Mutating a minibinder against endoribonuclease YbeY

The target is the bacterial endoribonuclease YbeY.

Target sequence: MAAEKEIALTVEIQWKKNIETPDWSNDLITVMEFLLSKLFKKKRTVSVYITDAVEMQMLNLEYRGKNSSTDVLSWSYYEEDHSAFHVGDLAVSWDDVCQQANTNGWDAKTEMIRMLVHGCCHLSGLDHERSKDEETEMLALEEQLLTQLGLPGLYDNFPLP

Starting binder sequence: SERERRRRILREALEIVDALAEEMIARGEYNAELSRVISLSQRLRIALIAIGGGSAARFRVSR

This is the structural model for those sequences.
Amino acid sequence: MAAEKEIALTVEIQWKKNIETPDWSNDLITVMEFLLSKLFKKKRTVSVYITDAVEMQMLNLEYRGKNSSTDVLSWSYYEEDHSAFHVGDLAVSWDDVCQQANTNGWDAKTEMIRMLVHGCCHLSGLDHERSKDEETEMLALEEQLLTQLGLPGLYDNFPLP
Amino acid sequence: SERERRRRILREALEIVDALAEEMIARGEYNAELSRVISLSQRLRIALIAIGGGSAARFRVSR
Repeated sequence: MAAEKEIALTVEIQWKKNIETPDWSNDLITVMEFLLSKLFKKKRTVSVYITDAVEMQMLNLEYRGKNSSTDVLSWSYYEEDHSAFHVGDLAVSWDDVCQQANTNGWDAKTEMIRMLVHGCCHLSGLDHERSKDEETEMLALEEQLLTQLGLPGLYDNFPLP
Repeated sequence: SERERRRRILREALEIVDALAEEMIARGEYNAELSRVISLSQRLRIALIAIGGGSAARFRVSR
């Protein structure tokens, strides 16, 4: 009521049935509310589906025509209609979260947050594959958001191509 | 096919639920009822993703 303009809309995060959800899973709702408030000016929402690598491979084939697994898929509604209350959908590979967290040297919660930040930046219209300028802009925005979420310095030692 | 019929049903339900959410938002009705409407909308969206064949939204791959 009094703070309606600052309250995010309800966010749904769904885990595939056979994945044991971690104890910190509810913290992701607060993360998503923060990201929505920073990347979009109006009260918006997003859906998040956390699944396994097998389903991600099927989704990647279905929607992108690539028969390979991927860590994140995003469906942006915002790019088609800036007025929509629903900005898009994210699908995330739990297998890739766990594997990349181990490779990067941080816990799975940190890697999940990093992937959600990355996915939300995509929903807002940024695409690191279009140009080096967009890649630099997207990385800078991700670092800013991660720092505000209490995760500074994740990209300081990120592997270079 | 059964997949196509189920997808059409889910999409029709989503359209109705989203229209209600948009009307409530336009009226400034940010209350528990709106939260329930949005929760149903999001659950329908995830069901549509999982069933496949949804091409209405643009998507991107991280990497």

Every structure and outcome here is a model's prediction, and none has been tested in the lab.

For the binder mutations S35M and R58I, the model expects binding to fall sharply from the starting level. Originally, S35 in helix 2 hydrogen-bonds to the target's T10, while R58 in the tail forms a salt bridge with target E79. Neither greasy replacement can make those bonds, but the variant cannot be placed reliably, and either mutation could be responsible. The starting design remains the current lead.

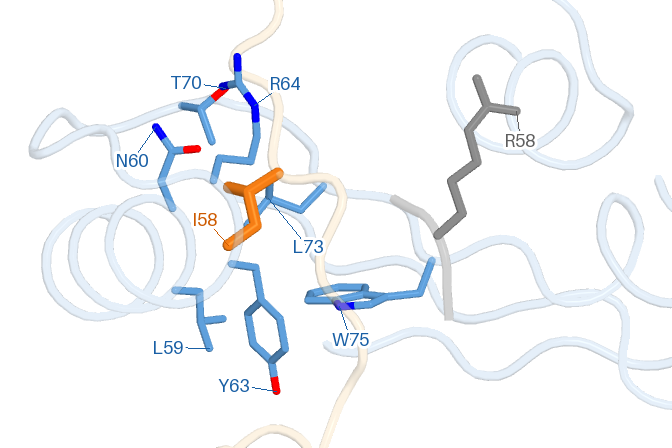
R58I laid onto the earlier pose, with the old side chain gray, the new one orange and target residues including Y63, R64 and W75 blue. These views use one predicted model apiece and draw its polar contacts as dashes; the text goes by what most predictions agree on, which may be fewer bonds.

L34V, in helix 2, produces much weaker predicted binding. The leucine only grazes the target's L9, and the shorter valine finds no lasting partner. The binder shifts and loses its hydrogen bond to target T10. Valine's poorer fit in helices may contribute.

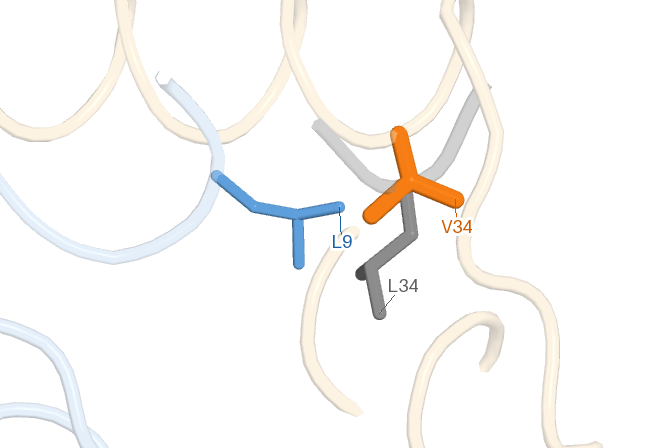
L34V beside the target's L9.

The I49Y variant is predicted to bind far less tightly than the current lead. I49, late in helix 2, nestles against the target's L59, W75 and D89. With tyrosine, the model finds no convincing arrangement, suggesting that this spot suits a compact aliphatic side chain.

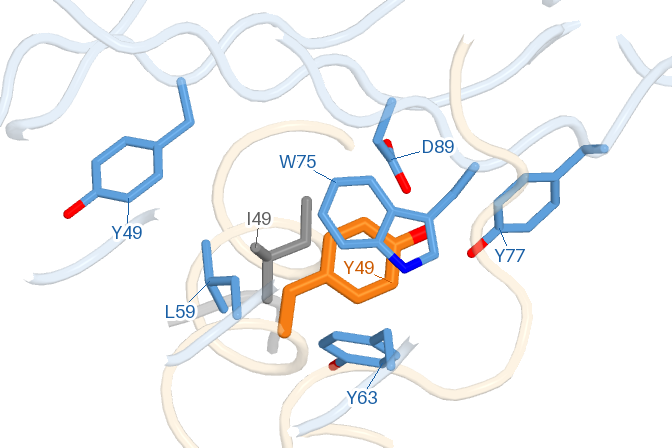
I49Y laid onto the earlier pose, among target residues including L59, W75 and D89.

With R63N at the tail's tip, the model expects binding to fall. Arginine forms a salt bridge with the target's D71 and a hydrogen bond with its Q100. The short, neutral asparagine only brushes the surface, so lost reach and charge are plausible causes.

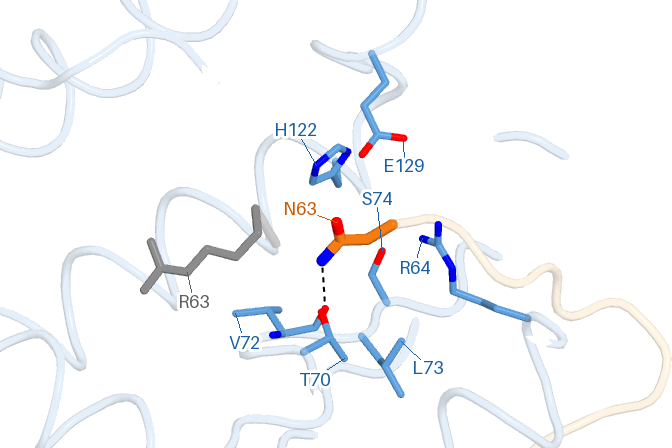
R63N near target T70, V72 and H122, with the old binder laid onto the new pose.

Y30K, in the loop between the helices, gives much weaker modelled binding. The tyrosine rests against the target's L9 and K43, whereas lysine holds no stable contact. The binder moves, and its D18 and A21 leave target F85, so the ring may help seat this end of the helices.

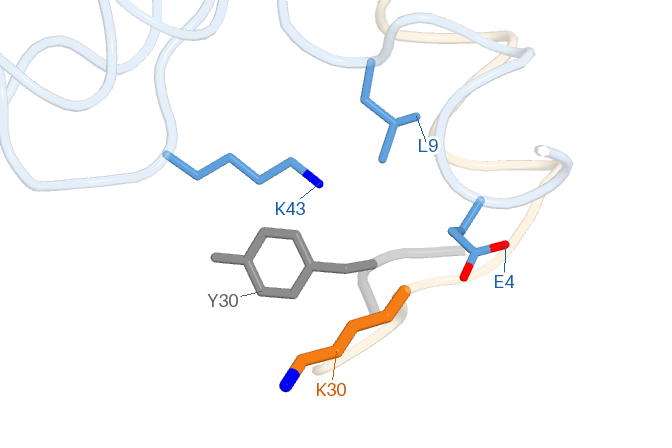
Y30K with the target's E4, L9 and K43.

The design with E22S and S55M is predicted to bind about as tightly as the current lead. Serine in helix 1 keeps little of glutamate's contact with target F85, while methionine gives a previously unengaged loop position a glancing touch on target Y63. Neither mutation is kept.

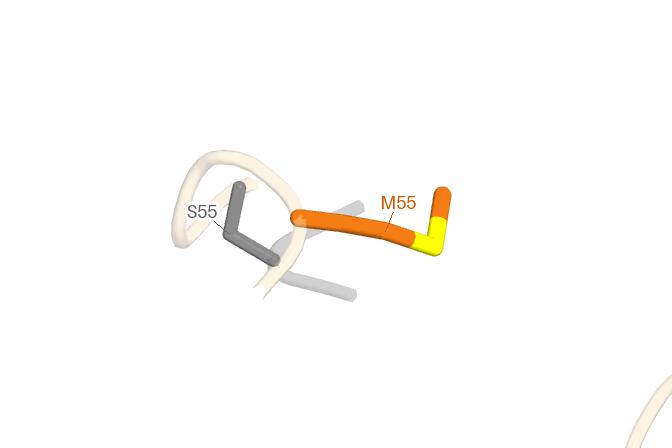
S55M, with no target residue near enough to be drawn.

For I49H, the model expects a steep drop in binding. As with tyrosine, no reliable complex emerges. Both replacements bring a ring with polar character, which seems a poor substitute for isoleucine against the target's hydrophobic L59 and W75.

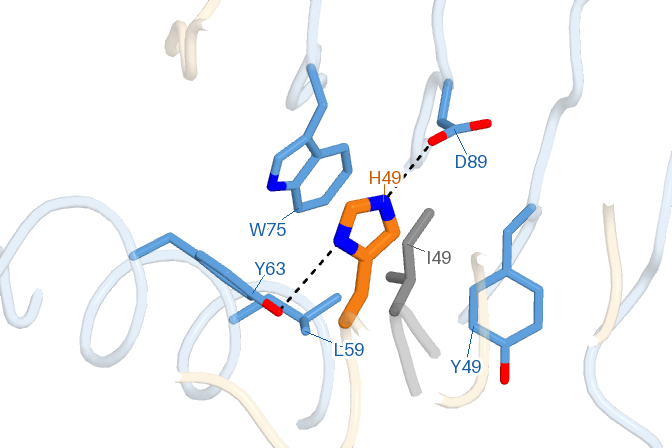
I49H among target residues including L59, Y63 and W75.

Q42G, midway along helix 2, produces tighter predicted binding. Glutamine lies against the target's E12 and S47, which glycine hardly reaches. The binder resettles: its I38 trades target L9 for T45 and F85, its R43 meets target E12, and its R60 replaces R58 in the backbone bond to target S76. Glycine usually destabilizes helices, but removing the side chain may allow a better fit here. This design becomes the current lead.

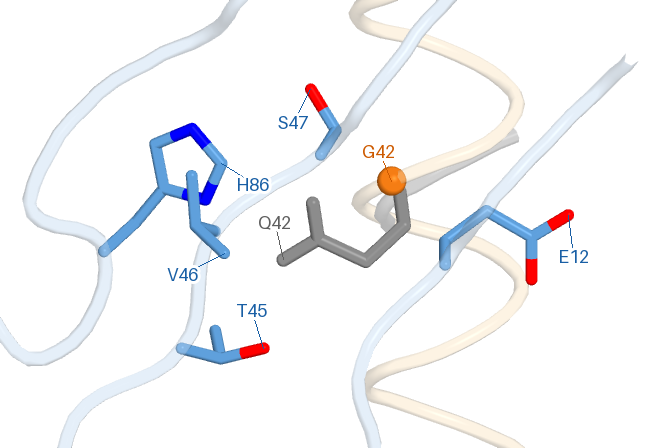
Q42G facing target residues including E12, T45 and S47.

With R45H and R63H added, the complex is predicted to be far looser than with the current lead. In helix 2, H45 keeps arginine's hydrogen bond to target H86 and also touches target Y77 and D89. At the tail's tip, H63 loses the salt bridge to target D71, and the binder shifts. This design alone cannot separate the two effects.

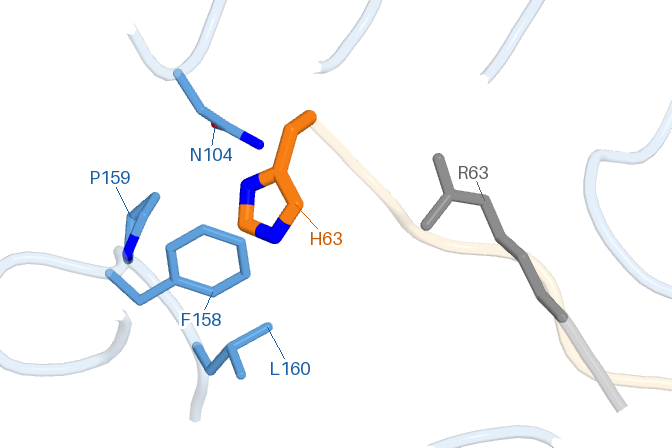
R63H near target N104, F158, P159 and L160, with the old binder laid onto the new pose.

For R45H alone, the model again expects binding to fall sharply, so this mutation is damaging by itself. Histidine still touches target H86, but hydrogen-bonds to target Y77 instead. The contacts do not readily explain so large a loss, though giving up a positive charge near the target's acidic D89 may matter.

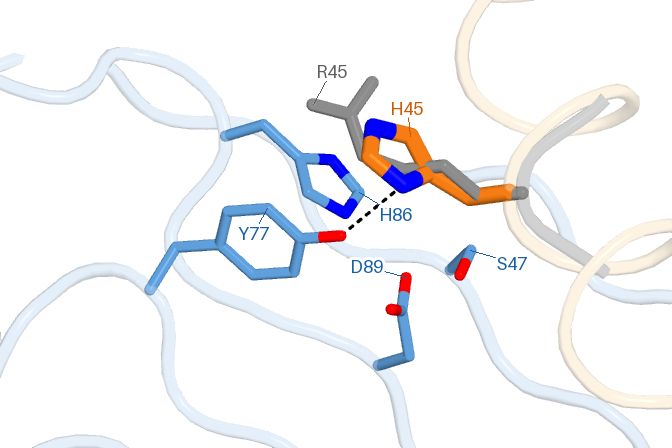
R45H with the target's S47, Y77, H86 and D89.

F59Y, in the tail, leads to weaker predicted binding. Both rings lie against the target's W75 and Y77, and tyrosine also reaches its Y63. Contacts slip elsewhere, including that of binder V61 with target L73, so accommodating the hydroxyl may unsettle the tail.

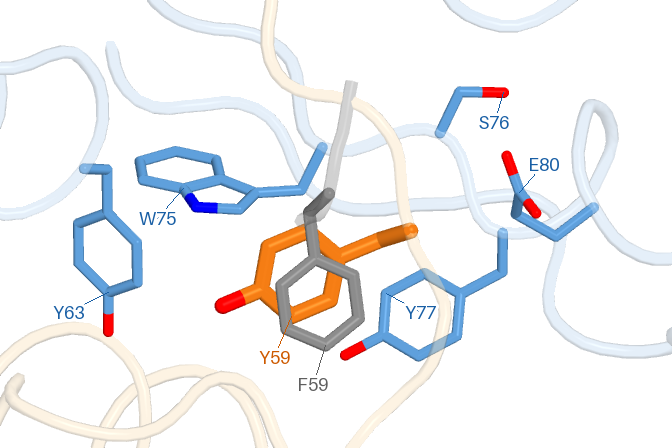
F59Y beside target residues including Y63, W75 and Y77.

The variant carrying I38H and R45S in helix 2 is expected to bind far less tightly than the current lead. It gives up a hydrophobic side chain against target T10, T45 and F85, along with the arginine bonded to target H86. Its placement is too uncertain to show which loss matters more.

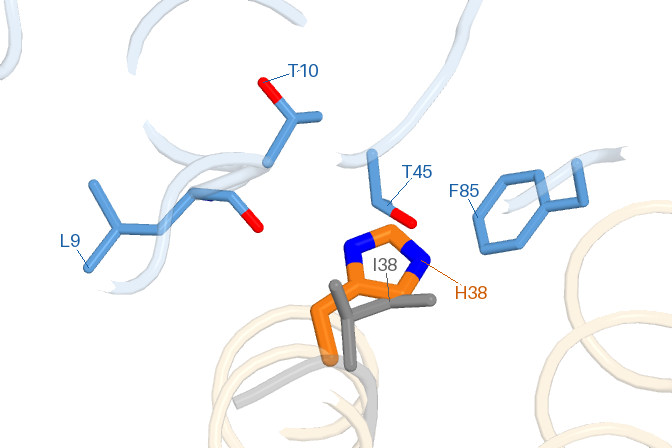
I38H with the target's L9, T10, T45 and F85.

For D18E with R63K, the model expects a large fall in binding. Both preserve charge, yet the longer E18 loses contact with target F85, as do its helix 1 neighbors A21 and E22. In the tail, lysine fails to keep arginine's salt bridge to target D71. Shape apparently matters at one or both positions.

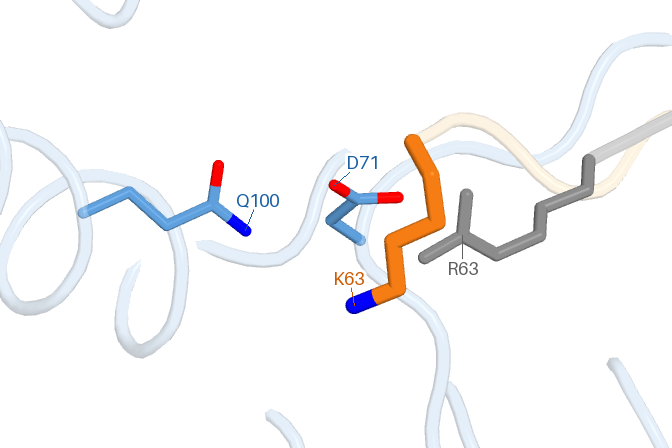
R63K near target D71 and Q100, with the old binder laid onto the new pose.

G53Q and R60Q together leave predicted binding about the same. Just past helix 2, Q53 turns a faint contact with target E62 into a backbone hydrogen bond and leans on target Y63. In the tail, Q60 loses salt bridges to target E79 and D127, but also removes a positive charge near target R130. Gains and losses may cancel, and the current lead stands.

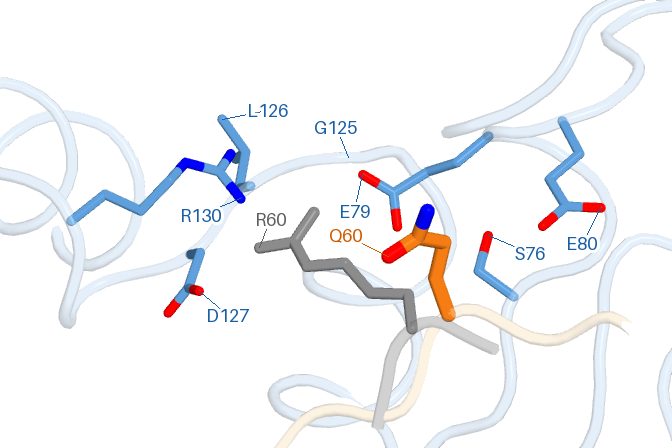
R60Q among target residues including E79, D127 and R130.

The R60S variant is also predicted to bind about as tightly as the current lead, and is not kept. Serine merely skims the target's S74, W75, S76 and E79. Arginine's salt bridges therefore seem to add little overall, perhaps because repulsion from target R130 offsets them.

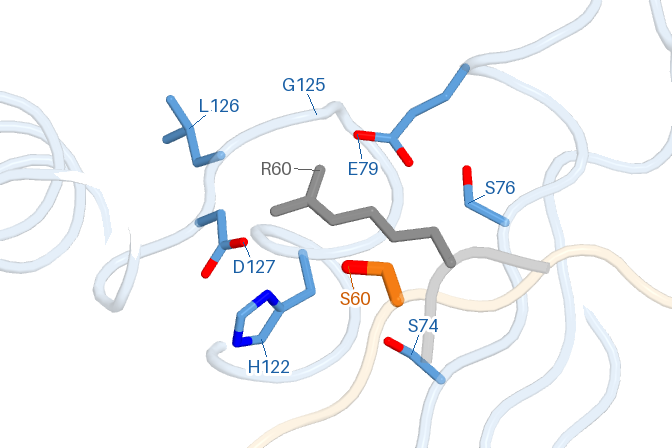
R60S with target residues including S74, S76, E79 and D127.

For I38V with A50R, both in helix 2, the model expects binding to rise. Valine stays against target T10 and T45 while exchanging F85 for L9. Where alanine scarcely reaches the target, R50 hydrogen-bonds to its Y49 and forms a salt bridge with its E55, despite target K16 nearby. Those bonds are an appealing explanation, but neither mutation is tried alone. Both join the current lead.

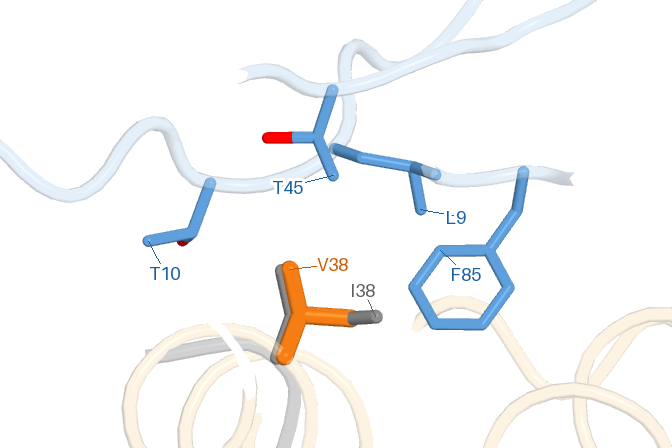
I38V with the target's L9, T10, T45 and F85.

R60G and S62H, both in the tail, produce essentially unaltered binding in the model. Glycine drops the salt bridge to target E79 and the backbone bond to target S76. Histidine stays against target H122 and reaches D127, but loses serine's backbone bond to target S74. Neither is carried forward.

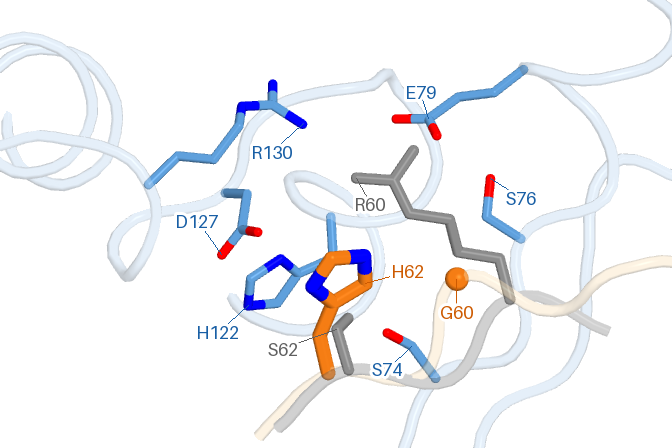
R60G and S62H among target residues including S74, E79, H122 and D127.

The best design overall carries I38V, Q42G and A50R, and is predicted to bind far better than the start, with a confidently modelled interface.

Final sequence: SERERRRRILREALEIVDALAEEMIARGEYNAELSRVVSLSGRLRIALIRIGGGSAARFRVSR

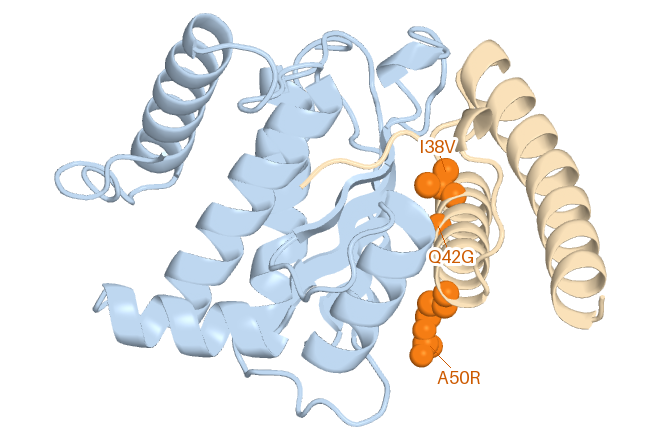
The whole final complex, with the target pale blue, the binder pale orange and side chains that differ from the start as orange spheres.

Against YbeY, the predictions favor an interface built around binder helix 2. They prefer isoleucine at 49 against target L59 and W75, arginine at 45 beside target H86 and D89, leucine at 34, and glycine over glutamine at 42. Valine at 38, by target L9 and T10, and arginine at 50, reaching target Y49 and E55, are favored as a pair.

Elsewhere, they favor keeping helix 1 against target F85, tyrosine at binder position 30, phenylalanine at 59 on target W75 and Y77, and arginine at 63 opposite target D71. Binder position 60 tolerates small or neutral residues, despite the salt bridges arginine makes there. The changes to avoid are polar rings at 49, histidine at 45, valine at 34, lysine at 30, tyrosine at 59 and asparagine at 63, each of which weakens predicted binding on its own.